Target, a DUF3037 domain-containing protein: MRDVYEYAVIRVVPRVERGELINAGVVLYCQPRDYLCARVELDETRLHALDAHADVDGVRHALGAYELSCTTDAGPLGGEPLGSRFRWLTAPRSTIVQTGPVHAGLTADPGAELERLVARLVRSL

Starting antibody Fv, with heavy (HC) and light (LC) chains each numbered sequentially: VH: QVQLVQSGAEVKKPGASVKVSCKASGYTFTRYWLHWVRQAPGQGLEWMGYIDPADGYAKYNEKFRGKATMTSDTSASTAYMELSSLRSDDTAVYYCARFEFDSNALAYWGQGTTVTVSS VL: DIVMTQSPSTLSASVGDRVTITCKASQDISNWLAWYQQKPGKAPKLLISDATSLQSGVPSRFSGSGSGTEFTLTISSLQPDDFATYFCQQAFKFRATFGQGTKLEIK

Predicted structure:
């Protein structure tokens, strides 16, 4: 059985005014399966190619917050249902770490789908 | 460009109900939450709840559960708050405000709707 | 609930004065704090977000400081337009809670 899911790519935009970015993760929400998870992978070489002075530790911390926000009871998302967490995480922002647009798909296994999307959209060949 | 335009002032008798509207423009209505905040005469600001227009989820301040009902009409880009069984202590200005995900602050406010409940 | 306590409740000052308004949170809210100005008959106006970030169009005489549980709004040289009521708001949870307000009056 395949269920509808939504996802967004997590991006690093080291200089927001320039609009240049790298993909550094995926957040995926599957309401029928009560599933919300994010996976982040930062390529520091690509980040430094866009901005030699990037705060890599700050970027890693901000990216890690996406993974934690899917499950934590701490912080602004504590006590919120998964749908509200997903909408907050994927909302429009002008910060260095942000998501792209929300896309929809069908999957029988949202965990496997998340890994597939990370492999396809985040990792370079 | 972001604008929230609320319905006009209302004068009601105790026991009646009122429905305040908040029409949004200048942005994609379903991408942002709308908060409702009241201010009784001479008093501070009191959060009532928010609605997520994308799926209709509403979160209420427990004080207003059973008193307030928050809904939205995505085709009209309009949020609504209905107050039931009005009493004199429901007299207040009621504001809608857009939630800013960058800061979790409320940067865009409606002009407010005065609801007066008097016998 | 996160309780926000402002002090003072009322502040009398003259044009040109430097004033400070304090807001205390009942728990650590990091830098998730906003300040609003409200004039009679008007909706609140957001002045500062993230404890220190000045909103576009807000005069540079306004500044915010603090983190954790204690926050301060400072107006470095009062202007006639600054006589209003000021509210802090915790932005740590989606359930917003506001301080009780500080009314800044002309002396």
């Amino acid at each position: 059985m395949r269920d509808v899911y939504e996802y967004a790519v997590i991006r690093v935009v080291p200089r927001v005014e320039r609009g240049e970015l790298i993909n550094a993760g995926v957040v995926l929400y599957c309401q029928p399966r009560d599933y919300l998870c994010a996976r982040v992978e930062l390529d520091e070489t690509r980040l430094h190619a866009l901005d030699a002075h990037a705060d890599v530790d700050g970027v890693r911390h901000a990216l890690g917050a996406y993974e934690l926000s899917c499950t934590t009871d701490a912080g602004p998302l504590g006590g919120e249902p998964l749908g509200s967490r997903f909408r907050w995480l994927t909302a429009p922002r002008s910060t260095i770490v942000q998501t792209g647009p929300v896309h929809a798909g069908l999957t029988a296994d949202p965990g496997a789908e998340l890994e597939r999307l990370v492999a396809r959209l985040v990792r370079s060949l | 460009q972001v604008q929230l335009v609320q319905s006009g002032a209302e004068v009601k008798k105790p026991g009646a109900s009122v429905k305040v509207s908040c029409k949004a423009s200048g942005y994609t209505f379903t991408r942002y939450w709308l908060h409702w905040v009241r201010q009784a005469p001479g008093q501070g600001l009191e959060w009532m709840g928010y609605i997520d227009p994308a799926d209709g989820y509403a979160k209420y301040n427990e004080k207003f559960r059973g008193k307030a009902t928050m809904t939205s009409d995505t085709s009209a880009s309009t949020a609504y708050m209905e107050l039931s069984s009005l009493r004199s202590d429901d007299t207040a200005v009621y504001y809608c405000a857009r939630f800013e995900f960058d800061s979790n602050a409320l940067a865009y406010w409606g002009q407010g709707t005065t609801v007066t409940v008097s016998s | 609930d996160i309780v926000m306590t402002q002090s003072p409740s009322t502040l009398s000052a003259s044009v040109g004065d430097r004033v400070t308004i304090t807001c205390k949170a009942s728990q650590d809210i990091s830098n998730w704090l906003a300040w609003y100005q409200q004039k009679p008959g008007k909706a609140p106006k957001l002045l500062i977000s993230d404890a220190t970030s000045l909103q576009s169009g807000v005069p540079s005489r306004f500044s915010g400081s603090g983190s954790g549980t204690e926050f301060t709004l400072t107006i470095s040289s009062l202007q006639p337009d600054d006589f209003a009521t000021y509210f802090c708001q915790q932005a740590f949870k989606f359930r917003a809670t506001f301080g009780q307000g500080t009314k800044l009056e002309i002396k």

All structures and binding effects described here are computed, and none is measured.

## Design 1: HC Phe99→Tyr/Phe101→Ile

With HC Phe99→Tyr/Phe101→Ile, predicted binding moves downward from the starting design, which serves as the reference until a variant outranks it. Both residues sit in CDR-H3. HC Phe99 only grazes target Trp88, while HC Phe101 packs against target Trp88 and Ala91 and makes a backbone hydrogen bond to target Arg93.

The swaps add a hydroxyl to one ring and replace the other with a branched aliphatic group. The variant cannot be placed reliably on the target, and neither swap can be blamed alone.

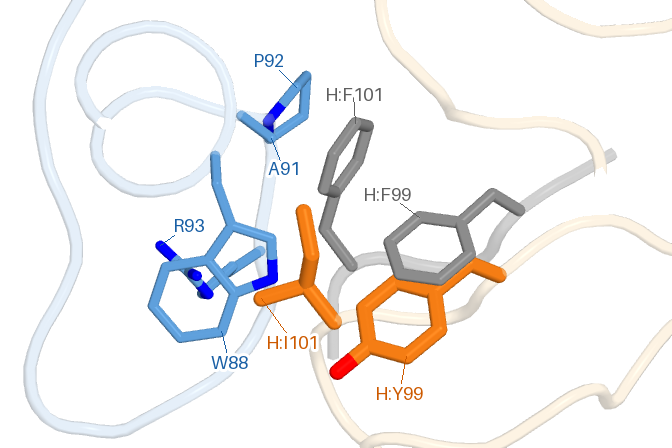
HC Phe99→Tyr/Phe101→Ile, with old side chains in gray, new ones in orange, and target Trp88, Ala91, Pro92 and Arg93 in blue. In every panel, a dashed line is a polar contact in that particular model; the discussion ignores those that don't recur across predictions.

## Design 2: LC Arg95→Pro

For the modelled complex, LC Arg95→Pro is an affinity-reducing change. This CDR-L3 arginine has no lasting contact with the target, and the variant's binding geometry is uncertain, so contacts do not explain the loss. Proline restricts the backbone and may distort the loop that presents LC Phe92 and Phe94 to the target. Arginine stays.

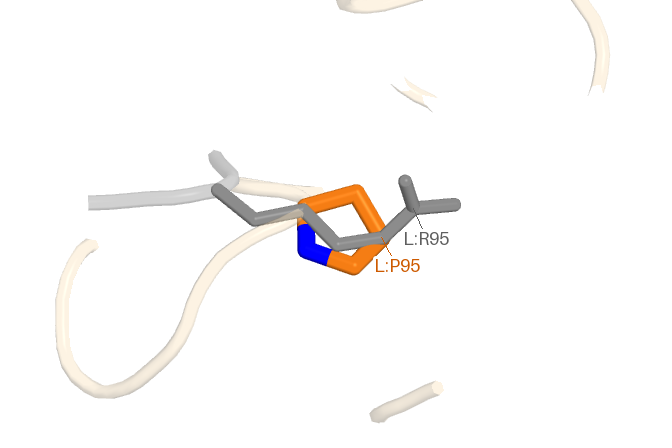
LC Arg95→Pro, overlaid on the reference pose, with no target residue near enough to draw.

## Design 3: HC Asn104→Trp/LC Phe94→Thr

What happens to predicted binding with HC Asn104→Trp/LC Phe94→Thr is that it goes down. In the reference, HC Asn104 in CDR-H3 hydrogen-bonds to target Trp88, and LC Phe94 in CDR-L3 lies against target Leu77, Glu80 and Trp88.

No dependable arrangement emerges for the variant. Tryptophan may crowd a site suited to a smaller polar group, or threonine may cover too little of the surface that the ring occupied. Neither swap is kept.

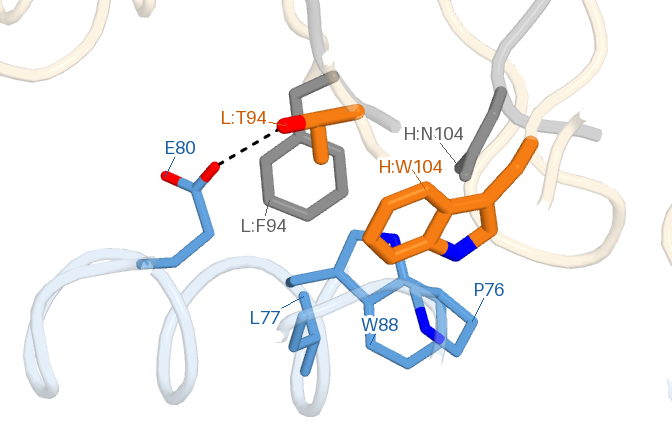
HC Asn104→Trp/LC Phe94→Thr beside target Pro76, Leu77, Glu80 and Trp88.

## Design 4: HC Trp33→Lys

It seems that HC Trp33→Lys, placed in the reference, is unfavorable to predicted binding. The CDR-H1 tryptophan rests on target Ser84, whereas the lysine variant has no well-defined placement. Trading a flat ring for a flexible cation plausibly costs packing and brings like charge near target Arg87. The reference is unchanged.

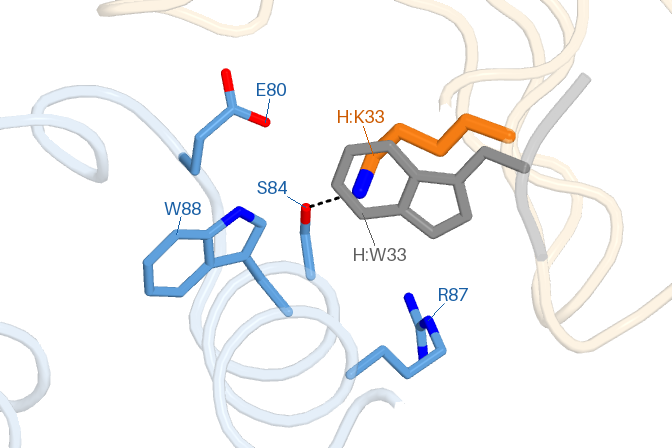
HC Trp33→Lys with target Glu80, Ser84, Arg87 and Trp88.

## Design 5: HC Phe99→Asn/LC Phe94→Leu

For HC Phe99→Asn/LC Phe94→Leu, the direction of computed binding is downward. Both swaps remove rings near target Trp88, which HC Phe99 brushes and LC Phe94 packs against. A less complete hydrophobic surround for that tryptophan is a possible cause, but the new contacts are unresolved and the swaps cannot be separated. Both are set aside.

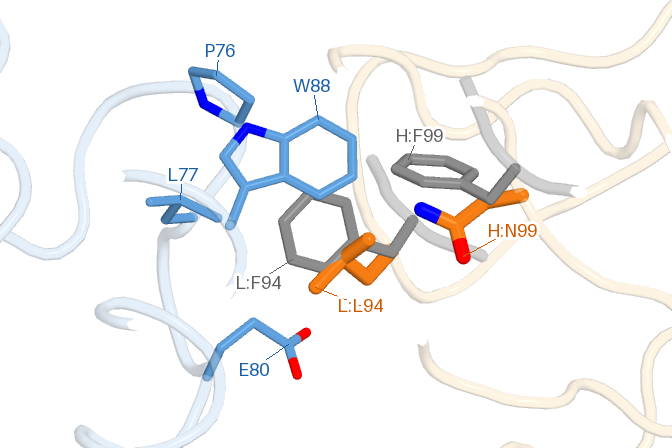
HC Phe99→Asn/LC Phe94→Leu near target Pro76, Leu77, Glu80 and Trp88.

## Design 6: HC Asp102→Arg

In complex with the target, the HC Asp102→Arg variant is predicted to have reduced affinity. The CDR-H3 aspartate makes only glancing contact with target Pro92 and Arg93. Reversing its charge could create repulsion with that arginine, though the modelled complex is too uncertain to show this. Aspartate is retained.

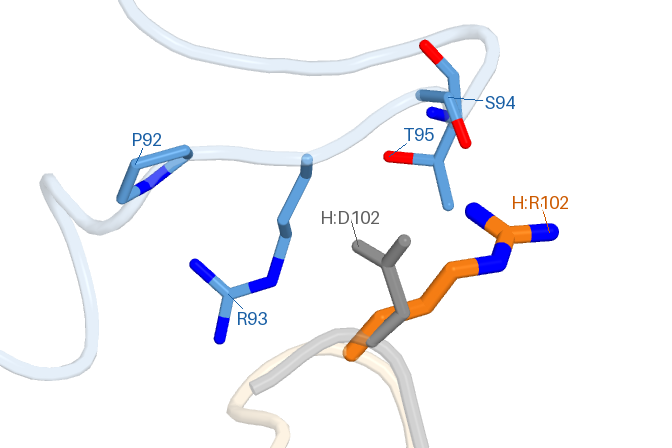
HC Asp102→Arg, overlaid on the reference pose, with target Pro92, Arg93, Ser94 and Thr95.

## Design 7: LC Phe92→Tyr

With LC Phe92→Tyr, predicted binding essentially stays put. Either ring at this CDR-L3 position lies on target Gly75, where the lack of a side chain lets a flat group approach the backbone. The added hydroxyl brings no evident benefit. Elsewhere, the backbone hydrogen bond from HC Phe101 to target Arg93 disappears without a clear net cost. The reference stands.

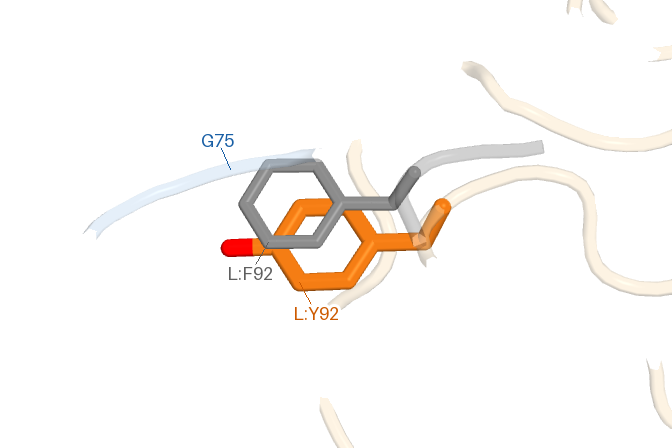
LC Phe92→Tyr next to target Gly75.

## Design 8: LC Phe94→Met

Placed in the reference, LC Phe94→Met appears favorable to predicted binding. Methionine preserves the packing against target Glu80 and Trp88 but meets target Pro76 in place of Leu77. HC Lys59, the salt-bridge partner of target Glu80, now also packs against that glutamate.

A flexible hydrophobic chain may settle more easily against this target loop in the present setting. This design becomes the reference.

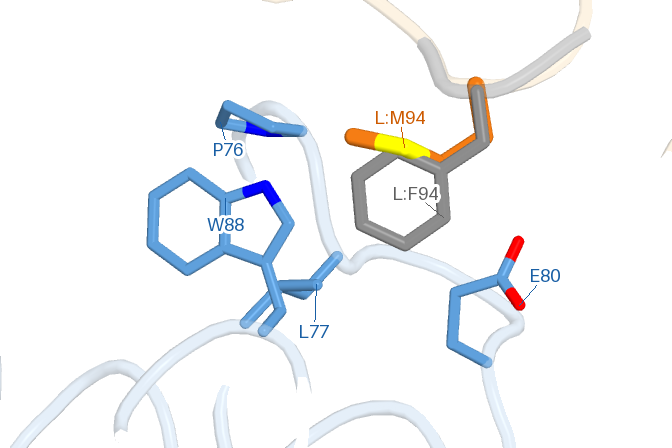
LC Phe94→Met among target Pro76, Leu77, Glu80 and Trp88.

## Design 9: HC Asp102→Arg alongside LC Met94

HC Asp102→Arg, applied to the new reference, sends predicted binding sharply downward. Here the aspartate packs against target Arg93, and the variant again lacks a trustworthy bound structure. Losses in both backgrounds support the inference that a long, positive side chain is a poor neighbor for that target arginine. The swap is dropped.

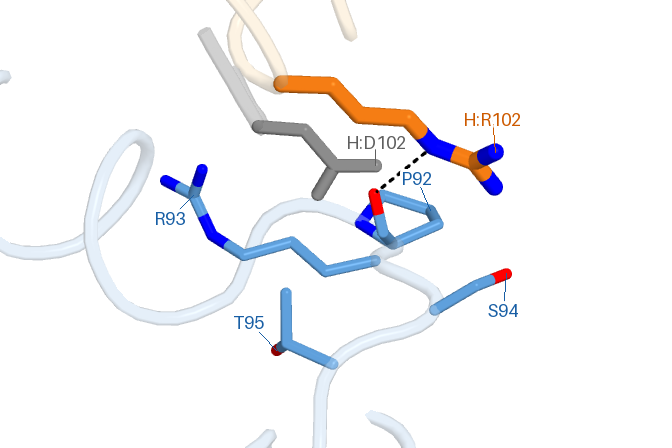
HC Asp102→Arg beside target Pro92, Arg93, Ser94 and Thr95.

## Design 10: HC Asp55→Asn

For the bound Fv, HC Asp55→Asn is computed to be an affinity-reducing change. The CDR-H2 aspartate forms a salt bridge with target Arg87, which asparagine scarcely contacts. Because the two side chains are nearly the same size, the comparison points to negative charge as the useful property. HC Asp55 stays.

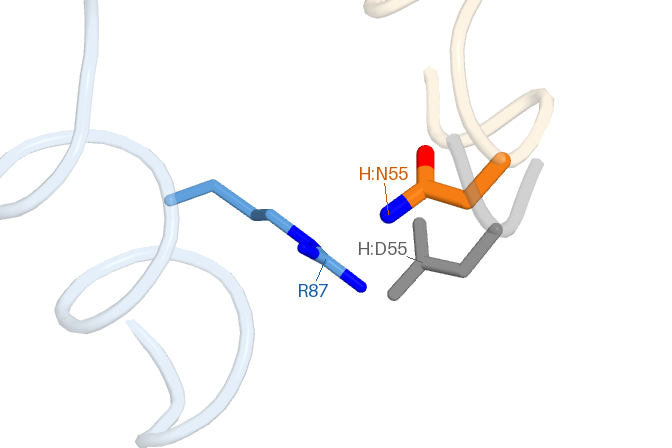
HC Asp55→Asn with target Arg87.

## Design 11: HC Tyr50→Glu

What happens with HC Tyr50→Glu is that predicted binding falls steeply. This CDR-H2 tyrosine only skims target Glu80 and Ser84, and the variant finds no convincing placement. Glutamate may repel target Glu80, or the missing ring may have supported neighboring binder residues. Light contact evidently does not make a position free to change, and tyrosine is kept.

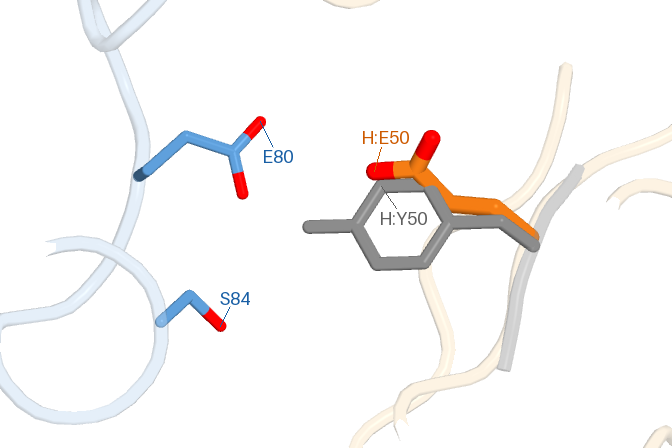
HC Tyr50→Glu, overlaid on the reference pose, with target Glu80 and Ser84.

## Design 12: HC Trp33→Phe/LC Ser30→Glu

It seems that HC Trp33→Phe/LC Ser30→Glu is strongly favorable to predicted binding. HC Trp33 lies against target Trp88 in the current reference, while the smaller phenylalanine sits on target Ser84 and Arg87. Around it, HC Arg31 gains a hydrogen bond to the backbone of target Thr90, HC Tyr50 gains one to target Ser84, and HC Ala54 packs against target Arg87. HC Asn104 loses its hydrogen bond to target Trp88, and LC Met94 leaves target Pro76.

The smaller ring may let the heavy-chain loops seat better on the target helix. LC position 30, in CDR-L1, has no persistent target contact before or after, but an indirect or electrostatic effect remains possible, so the credit belongs to the pair. Both swaps enter the reference.

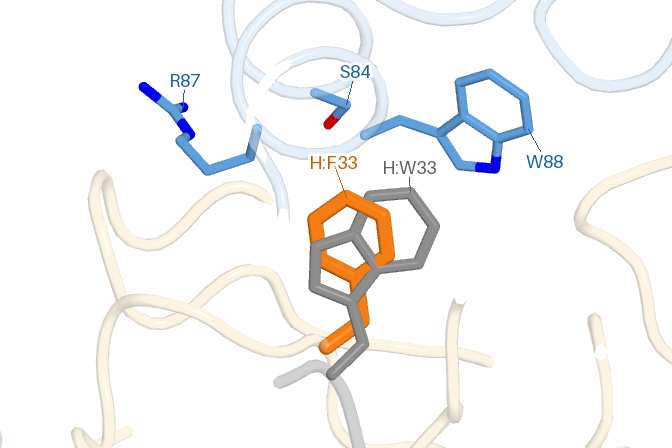
HC Trp33→Phe with target Ser84, Arg87 and Trp88.

## Design 13: HC Asp55→Trp

For HC Asp55→Trp, the direction of predicted binding is steeply downward. The salt bridge to target Arg87 gives way to packing against target Glu6, Tyr29 and Gln31. HC Ala54 also loses its packing with target Arg87, as does HC Arg31 with target Pro92.

Hydrogen bonds return between the HC Phe101 backbone and target Arg93 and between HC Asn104 and target Trp88, but apparently cannot compensate. As with asparagine, losing the charge pair is the likely cost, perhaps compounded here by bulk. The reference keeps aspartate.

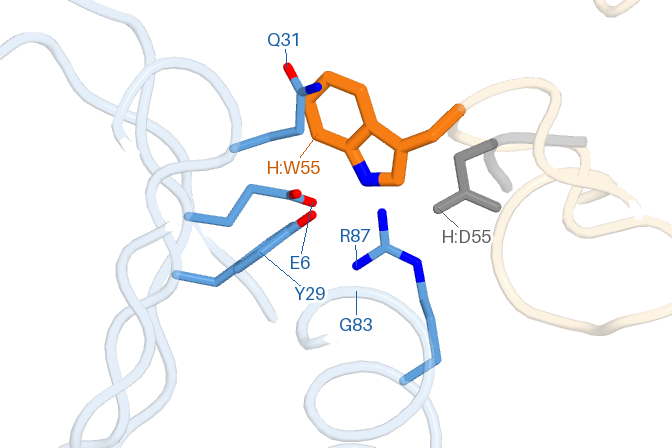
HC Asp55→Trp with target Glu6, Tyr29, Gln31, Gly83 and Arg87.

## Design 14: HC Phe101→Val

In the modelled complex, HC Phe101→Val is roughly affinity-neutral. Valine packs against target Trp88, Ala91 and Arg93 just as phenylalanine does, and HC Phe33 picks up contact with target Trp88. In this background, a smaller hydrophobic group seems sufficient. That cautions against blaming isoleucine for Design 1, although the backgrounds differ. Phenylalanine remains in the reference.

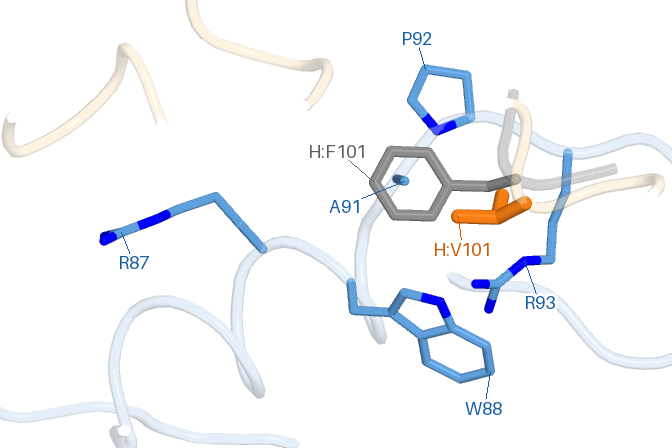
HC Phe101→Val beside target Arg87, Trp88, Ala91, Pro92 and Arg93.

## Design 15: LC Met94→Phe

What happens to predicted binding with LC Met94→Phe is that it goes up by a large margin. Methionine by now packs only against target Glu80, whereas the restored ring spans target Leu77, Glu80, Ser84 and Trp88. HC Asp52 and Phe101 gain packing with target Arg87, and HC Phe101 adds a backbone hydrogen bond to target Trp88. Lost are the packing of HC Arg31 on target Pro92, that of HC Phe33 on target Arg87, and a hydrogen bond from HC Tyr50 to target Glu80.

The preference seen in Design 8 is thus reversed once HC Phe33 and LC Glu30 are present. The altered interface may offer a fit that the broad ring fills better than methionine. This design becomes the reference.

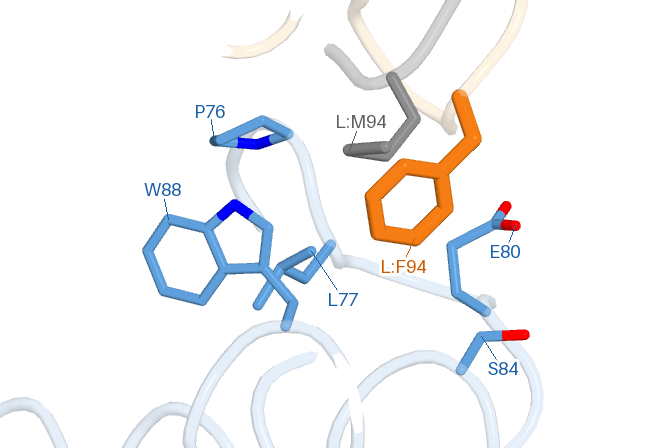
LC Met94→Phe among target Pro76, Leu77, Glu80, Ser84 and Trp88.

## Design 16: HC Asn104→His

Placed in the reference, HC Asn104→His seems inconsequential for predicted binding. Asparagine hydrogen-bonds to target Trp88 in this background, and histidine does too. A modestly sized polar group of either kind appears adequate, so the reference is unchanged.

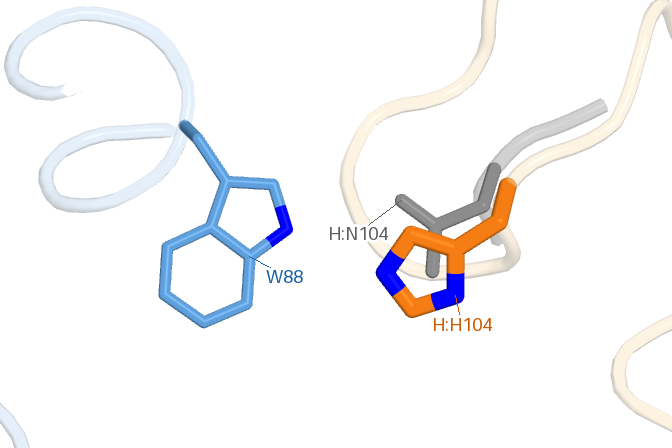
HC Asn104→His next to target Trp88.

## The overall best design

Design 15 ranks highest, with a confidently modelled interface and far better predicted binding than the start. It differs from the start only by HC Trp33→Phe/LC Ser30→Glu.

Its sequence: VH: QVQLVQSGAEVKKPGASVKVSCKASGYTFTRYFLHWVRQAPGQGLEWMGYIDPADGYAKYNEKFRGKATMTSDTSASTAYMELSSLRSDDTAVYYCARFEFDSNALAYWGQGTTVTVSS VL: DIVMTQSPSTLSASVGDRVTITCKASQDIENWLAWYQQKPGKAPKLLISDATSLQSGVPSRFSGSGSGTEFTLTISSLQPDDFATYFCQQAFKFRATFGQGTKLEIK

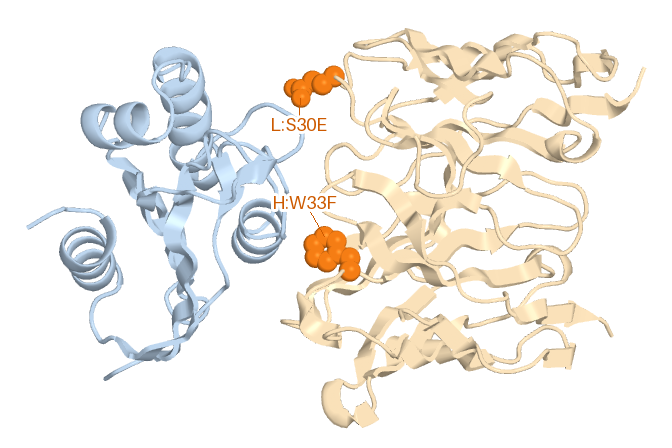
The whole final complex, with the target in pale blue, the binder in pale orange, and the side chains from HC Trp33→Phe/LC Ser30→Glu as orange spheres.

## What the target wants from a binder

The predictions favor hydrophobic cover around target Trp88 and the nearby loop from Gly75 to Glu80, supplied by LC Trp32, Phe92 and Phe94 and HC Phe101. LC Lys93 adds hydrogen bonds to that loop's backbone. Valine is tolerated at HC 101, tyrosine at LC 92, and histidine as the hydrogen-bonding group at HC 104. HC Phe33, resting on target Ser84, is favored together with LC Glu30, and in that setting LC 94 does better with phenylalanine than methionine.

They also favor complementary charge: HC Asp52 and Asp55 against target Arg87, and HC Lys59 against target Glu80. They argue against removing the acid at HC 55, and against arginine at HC 102, lysine at HC 33, glutamate at HC 50 or proline at LC 95. Replacements for HC Phe99, tryptophan at HC 104, and threonine or leucine at LC 94 are suspect too, though they are tested only in pairs.